The target was a glyoxalase-like domain protein from Planctomycetales. The site addressed by the binder, a nanobody, lay toward its C-terminal end and took in one face of a helix, neighboring strands and loops, and the tail of the chain.

Target sequence: MPQTNPAIQELVPLLYVEDASRSTEFYCDQLGFEMKLKWEPEGNLAWCRLERGNAALMLQLACPDEDGTAAERCKGVGFFFLCDDAQAVYEELSSRGLTLEPPQVAFYGMNQLFMKDPDGYQLCFQNQVELAVE

Starting nanobody: QVQLQESGGGLVQPGGSLRLSCAASGFISSITNEYWVRQAPEKGLEWVSTIDLKGGKAYYKDSVKGRFTVSRDNAKNTLYLQMNSLKPEDAAQYYCAALVKEDKRQIAYRGQGTQVTVSS

All structures here were computed models of the complex, and all outcomes were predictions drawn from them, not measurements. Numbering is sequential along each chain and follows no antibody scheme.

At the start, the binder's CDR3 ran alongside the target's tail, where the backbones of binder Gln106 and Ala108 hydrogen-bonded to that of target Glu130, with Ala108 also pairing with target Ala132. Binder Lys54, Lys101 and Arg105 formed salt bridges with target Glu91, Asp85 and Glu130, respectively. Each candidate was made from, and compared with, the best design so far, called the working design.

The first candidate changed binder Arg105 to Phe and was a poorer predicted binder. Arginine had paired with target Glu130, and a phenyl ring offers no charge in its place. The lost salt bridge was a plausible cause, but the candidate could not be placed on the target reliably enough to check.

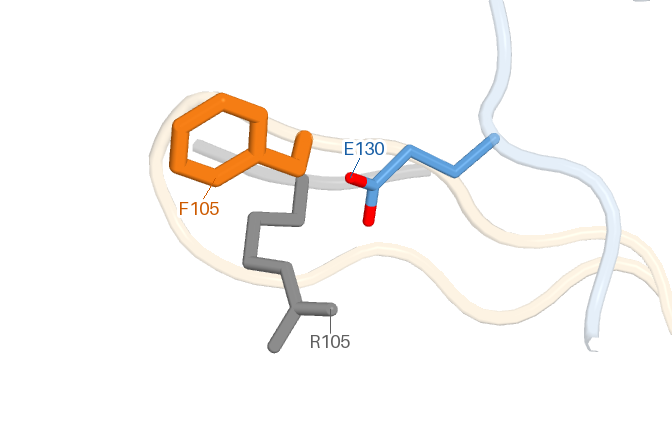
Binder Arg105 to Phe beside target Glu130, with the old side chain in gray, the new one in orange and the target in blue. In every panel, a dashed line is a polar contact in that particular model; only those that persist from model to model count as bonds in the text.

Changing Lys101 to Gln together with Ile107 to His was predicted to be very harmful. The lysine had bridged to target Asp85, while the isoleucine had rested against target Glu130 and Ala132. No dependable arrangement emerged, so the cost of removing a charge could not be separated from that of making a nonpolar contact more polar.

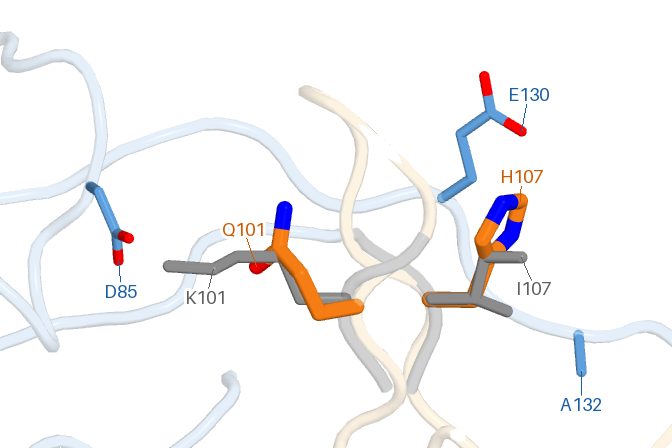
Binder Lys101 to Gln and Ile107 to His, with target Asp85, Glu130 and Ala132.

Leu53 to Pro in CDR2, paired with Gln106 to Ser in CDR3, gave a poorer predicted binder. The leucine had made no lasting contact, whereas the glutamine had hydrogen-bonded to target Asn127 and lain against target Val129. Serine may have been too short, or proline may have strained its loop; the modeled complex was too uncertain to tell.

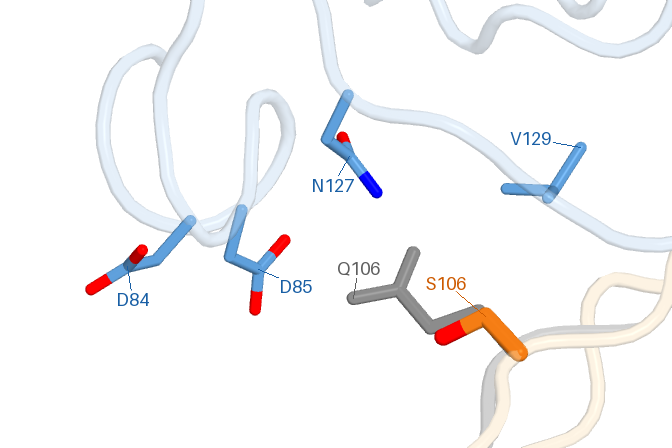
Binder Gln106 to Ser among target Asp84, Asp85, Asn127 and Val129.

A candidate carrying Gln106 to Lys and Ala108 to Tyr was a much poorer predicted binder. Both edits fell on residues that paired with the backbone of the target's tail, and the alanine's methyl group had also touched target Val105. A large ring there could have pushed the chains apart, although no trustworthy placement was obtained and the lysine may have shared the blame.

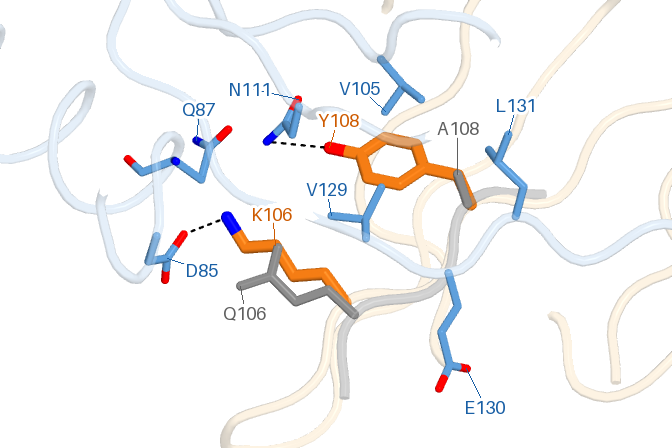
Binder Gln106 to Lys and Ala108 to Tyr, with target residues including Asp85, Val105, Val129 and Glu130.

Arg105 to Asn with Ile107 to Leu was predicted to do considerable harm. Both original residues had engaged target Glu130, one by charge and the other by packing. Asparagine gave up the charge and leucine shifted the side chain's branch point, but how the altered loop sat remained unresolved.

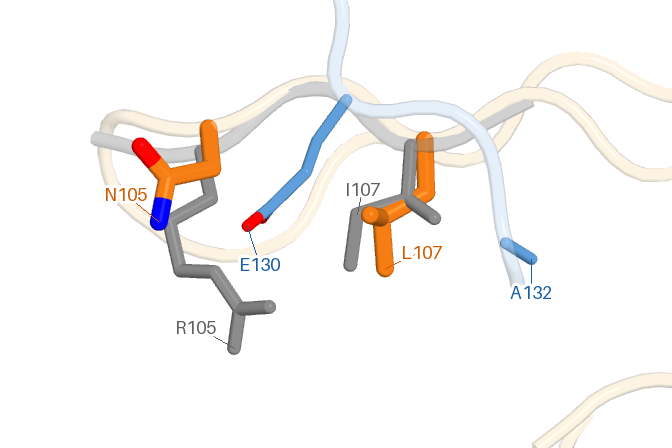
Binder Arg105 to Asn and Ile107 to Leu near target Glu130 and Ala132.

The next pair, Lys54 to Arg and Gln106 to Tyr, was predicted to be harmful. Arginine kept the positive charge that had faced target Glu91, while tyrosine put a ring in place of the amide that had bonded to target Asn127. Without a credible binding geometry, neither edit could be singled out.

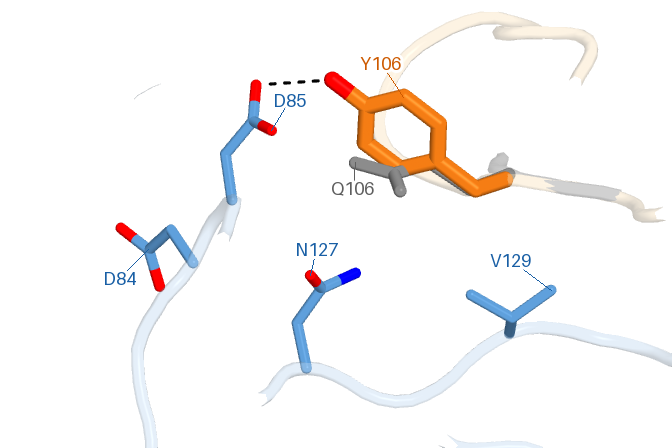
Binder Gln106 to Tyr, with target Asp84, Asp85, Asn127 and Val129.

Asn33 to Tyr in CDR1 and Asp52 to Leu in CDR2 produced a better predicted binder, which became the working design. The asparagine had hydrogen-bonded to target Gln87. Tyrosine lay against that residue and reached farther, bonding to target Asn111 and the backbone of target Pro103. Leucine met the ring of target Tyr90, where aspartate had found no steady partner. Binder Thr32 and Tyr35 also gained contacts with target Gln87 and Val105, respectively, although the salt bridge from binder Lys54 was lost. The broader fit apparently outweighed that loss.

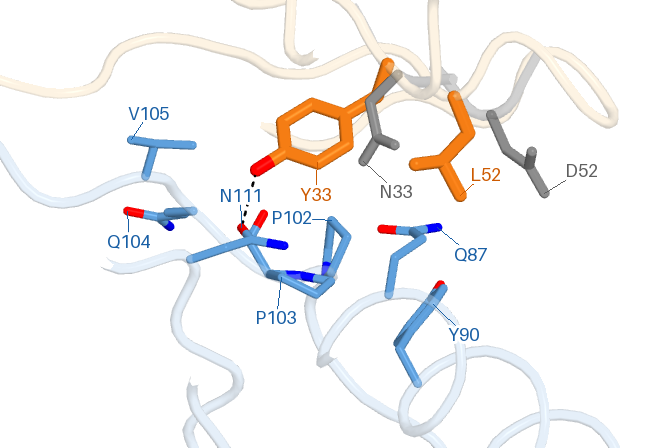
Binder Asn33 to Tyr and Asp52 to Leu, with target residues including Gln87, Tyr90, Pro103 and Asn111.

On this new background, Gln106 to Ile was predicted to be harmful. The glutamine now bonded to both Asp85 and Asn127 of the target. Isoleucine preserved the backbone pairing and the contact with target Val129, but presented only hydrocarbon to Asp85, and binder Thr32 lost touch with target Gln87. The amide's hydrogen bonds therefore seemed to matter in their own right.

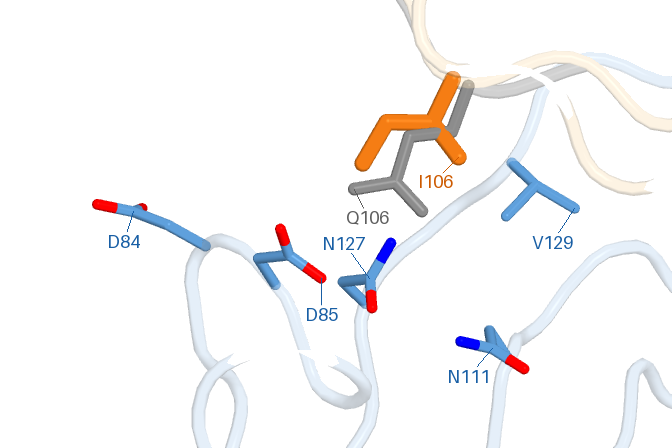
Binder Gln106 to Ile near target Asp85, Asn127 and Val129.

The single edit Thr32 to Val was predicted to be helpful and was carried forward. Both side chains leaned on target Gln87, so the contacts did not explain the gain. Valine has nearly the shape of threonine, with a methyl in place of the hydroxyl, and may simply have been easier to remove from water.

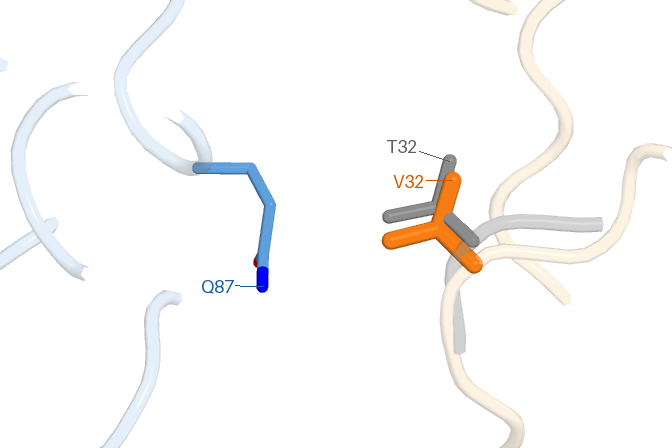
Binder Thr32 to Val beside target Gln87.

Returning Tyr33 to Asn made a poorer predicted binder. In the working design, the tyrosine had hydrogen-bonded to target Asn111 and to the backbone at target Pro103 and Val105. Asparagine exchanged these for its former bond to target Gln87. Binder Trp47 picked up target Glu101, while binder Leu99 parted from target Val129. Because binder Leu52 stayed in place, this reversal isolated a contribution from the tyrosine.

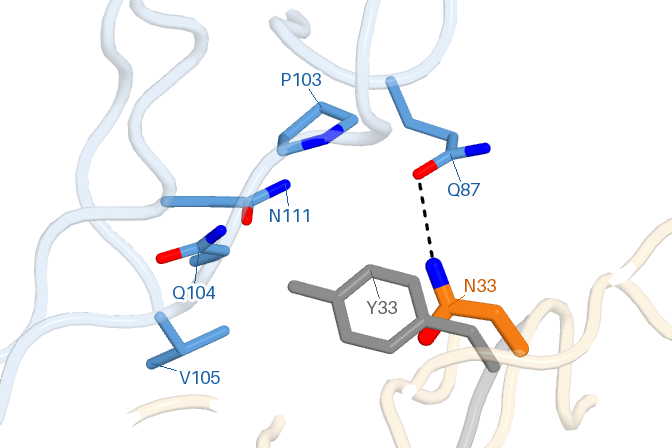
Binder Tyr33 to Asn, with target Gln87, Pro103, Val105 and Asn111.

Tyr33 to Ile combined with Leu52 to Val was predicted to be harmful. Isoleucine could not supply the tyrosine's hydrogen bonds and only grazed target Gln87 and Pro103. Leucine had sat against target Tyr90 and Pro102, whereas the shorter valine scarcely reached target Gln87 and Tyr90. Binder Val32 lost its contact as well. Nonpolar character without sufficient reach seemed inadequate on this surface.

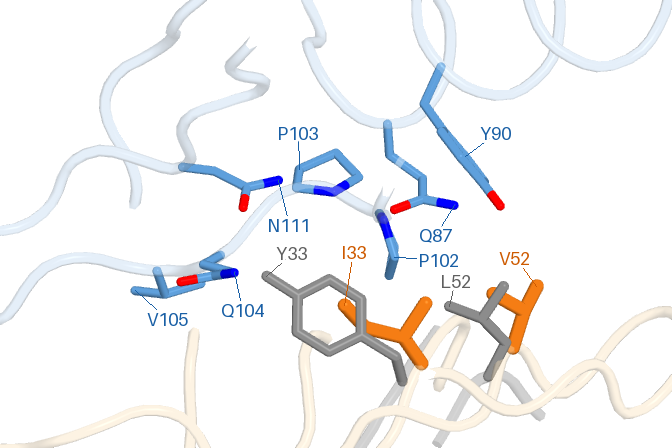
Binder Tyr33 to Ile and Leu52 to Val, with target residues including Gln87, Tyr90, Pro102 and Pro103.

With Glu34 to Met and Gln106 to Ser, the nanobody was a poorer predicted binder. Binder position 34 had no persistent contact in either form. Serine retained the backbone bond to target Glu130 and still touched target Val129, but lacked the bonds to target Asp85 and Asn127. That was the visible loss, although an indirect effect of methionine remained possible.

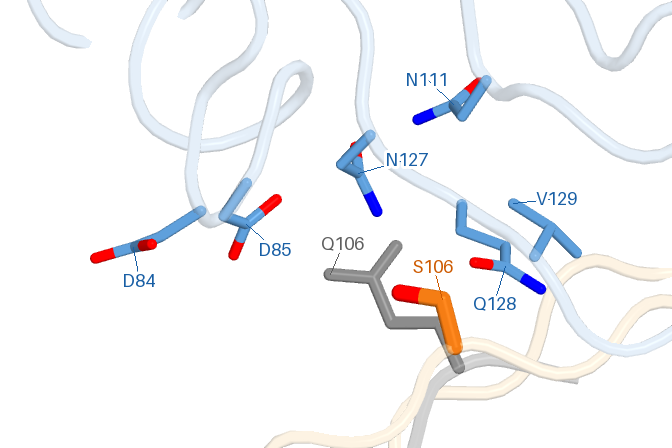
Binder Gln106 to Ser near target Asp85, Asn127, Gln128 and Val129.

Asp103 to Gly, also paired with Gln106 to Ser, was predicted to be harmful. Neither aspartate nor glycine engaged the target steadily, and serine again missed target Asp85 and Asn127. The same loss with different companion edits pointed toward the shortened side chain at binder position 106, though serine was never tried alone.

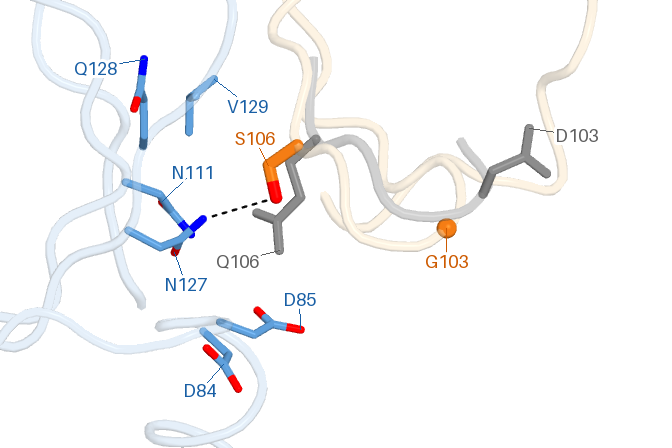
Binder Asp103 to Gly and Gln106 to Ser, with target residues including Asp85, Asn127 and Val129.

In CDR1, Ile28 to Thr was predicted to be harmless, leaving the outcome about the same. Neither residue held a contact with the target, which was consistent with this tolerance of a smaller, more polar side chain. The working design kept its isoleucine.

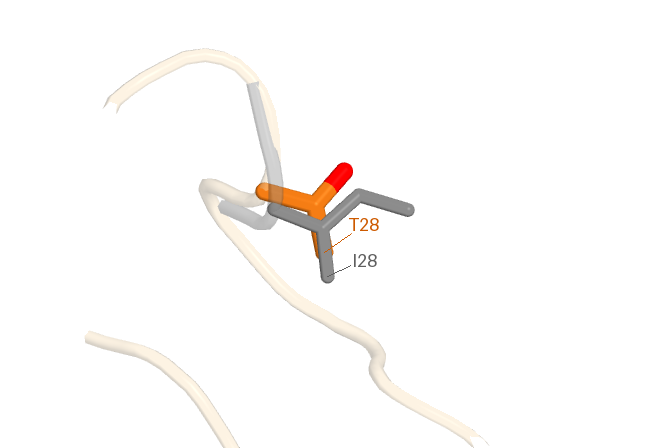
Binder Ile28 to Thr, with no target residue near enough to be drawn.

Made alone, Gln106 to Tyr yielded a poorer predicted binder. Tyrosine kept a hydrogen bond to target Asp85, packed against that residue and target Val129, and maintained the backbone pairing. It lacked the bond to target Asn127, as isoleucine and serine had. Glutamine's advantage plausibly came from a flexible amide, both donor and acceptor, that could serve Asp85 and Asn127 at once.

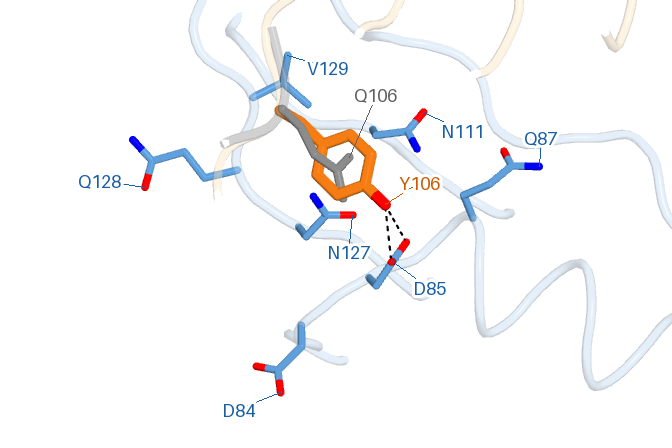
Binder Gln106 to Tyr among target Asp85, Gln87, Asn127 and Val129.

Tyr59 to Val with Tyr109 to Arg made little difference to predicted binding and was not adopted. Valine still touched target Pro102 but gave up the hydrogen bond to target Tyr90, while arginine took over the packing against target Ala132. Elsewhere, binder Lys57 gained a bond to the backbone of target Leu100, and binder Tyr33 traded its bond to target Pro103 for packing against that residue and target Val105. These adjustments may have offset the losses.

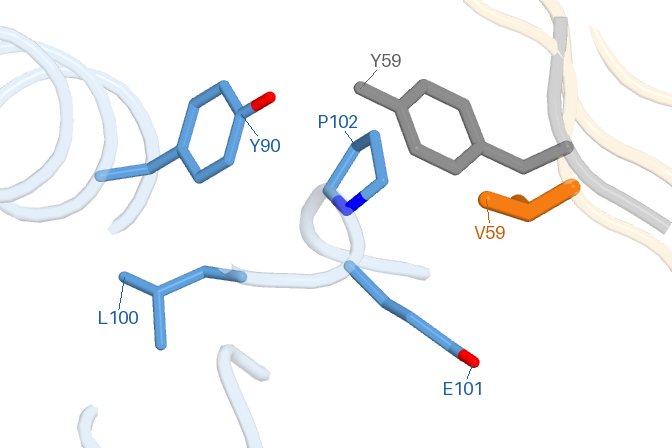
Binder Tyr59 to Val, with target Tyr90, Leu100, Glu101 and Pro102.

Enlarging Leu52 to Tyr was predicted to be harmful. Leucine had spanned target Tyr90 and Pro102; the new ring kept Pro102 but met target Gln87 instead of Tyr90. A medium-sized aliphatic side chain appeared to fit this nonpolar patch better than a long, flat one with a polar tip.

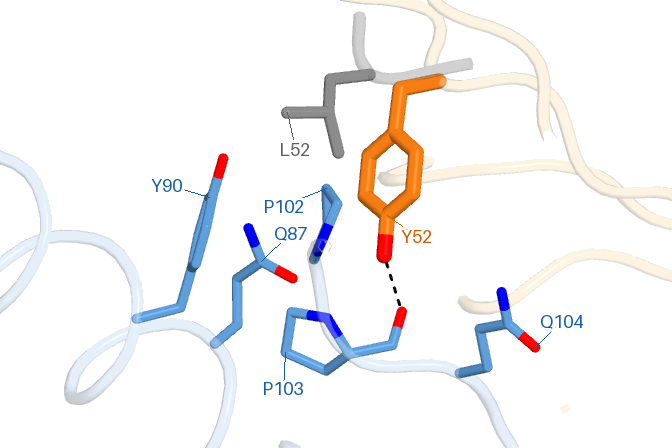
Binder Leu52 to Tyr near target Gln87, Tyr90 and Pro102.

A candidate with Leu53 to Met and Lys57 to Asn, both in CDR2, was a better predicted binder and became the working design. Neither position contacted the target consistently before or after, so the contacts left the gain unexplained. A change in loop conformation or net charge was conceivable, and neither edit could be credited alone.

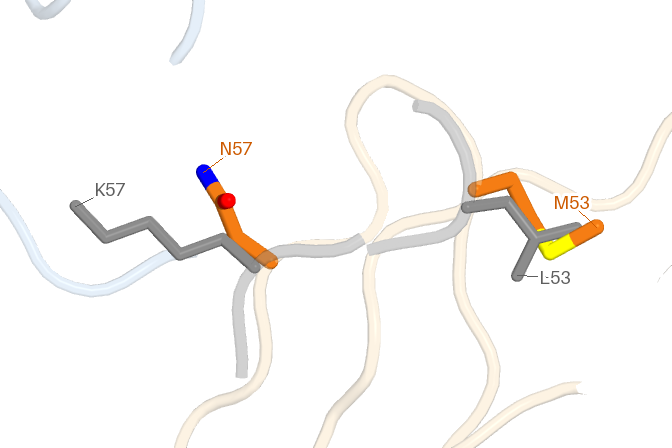
Binder Leu53 to Met and Lys57 to Asn, with no target residue close enough to be shown.

That candidate was the best overall, carrying Thr32 to Val, Asn33 to Tyr, Asp52 to Leu, Leu53 to Met and Lys57 to Asn. It was a far better predicted binder than the starting nanobody, although its interface was modeled with only moderate confidence.

Final nanobody: QVQLQESGGGLVQPGGSLRLSCAASGFISSIVYEYWVRQAPEKGLEWVSTILMKGGNAYYKDSVKGRFTVSRDNAKNTLYLQMNSLKPEDAAQYYCAALVKEDKRQIAYRGQGTQVTVSS

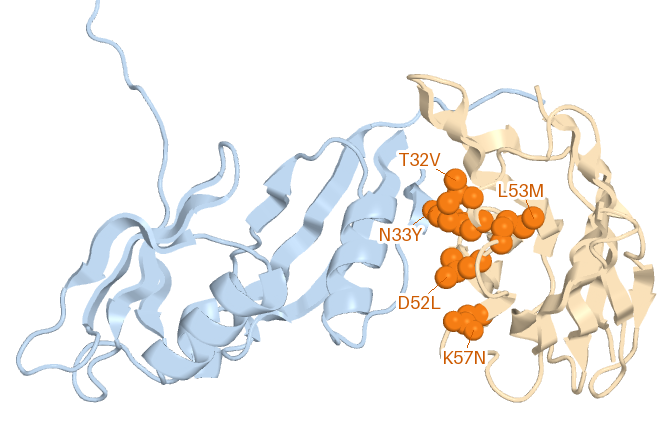
The whole final complex, with the target in pale blue, the binder in pale orange and the side chains that differ from the start as orange spheres.

Against this target, the predictions favored a CDR3 paired backbone to backbone with the tail, with glutamine at binder position 106 to reach target Asp85 and Asn127. They also favored keeping binder Arg105 opposite target Glu130 and, on the weaker evidence of paired edits, binder Lys101, Ile107 and the small Ala108. The salt bridge from binder Lys54 to target Glu91 was present again in the final model, though an earlier gain had come without it.

Near the helix, the predictions preferred tyrosine at binder position 33 to reach target Asn111 and the nearby backbone, leucine at binder position 52 to cover target Tyr90 and Pro102, and valine over threonine at binder position 32 against target Gln87. Binder position 28 tolerated a change, as did 59 and 109 together. The changes to avoid, by these predictions, were removing the contacting positive charges of CDR3, replacing its Gln106, shortening binder Tyr33, and exchanging binder Leu52 for a bulkier ring.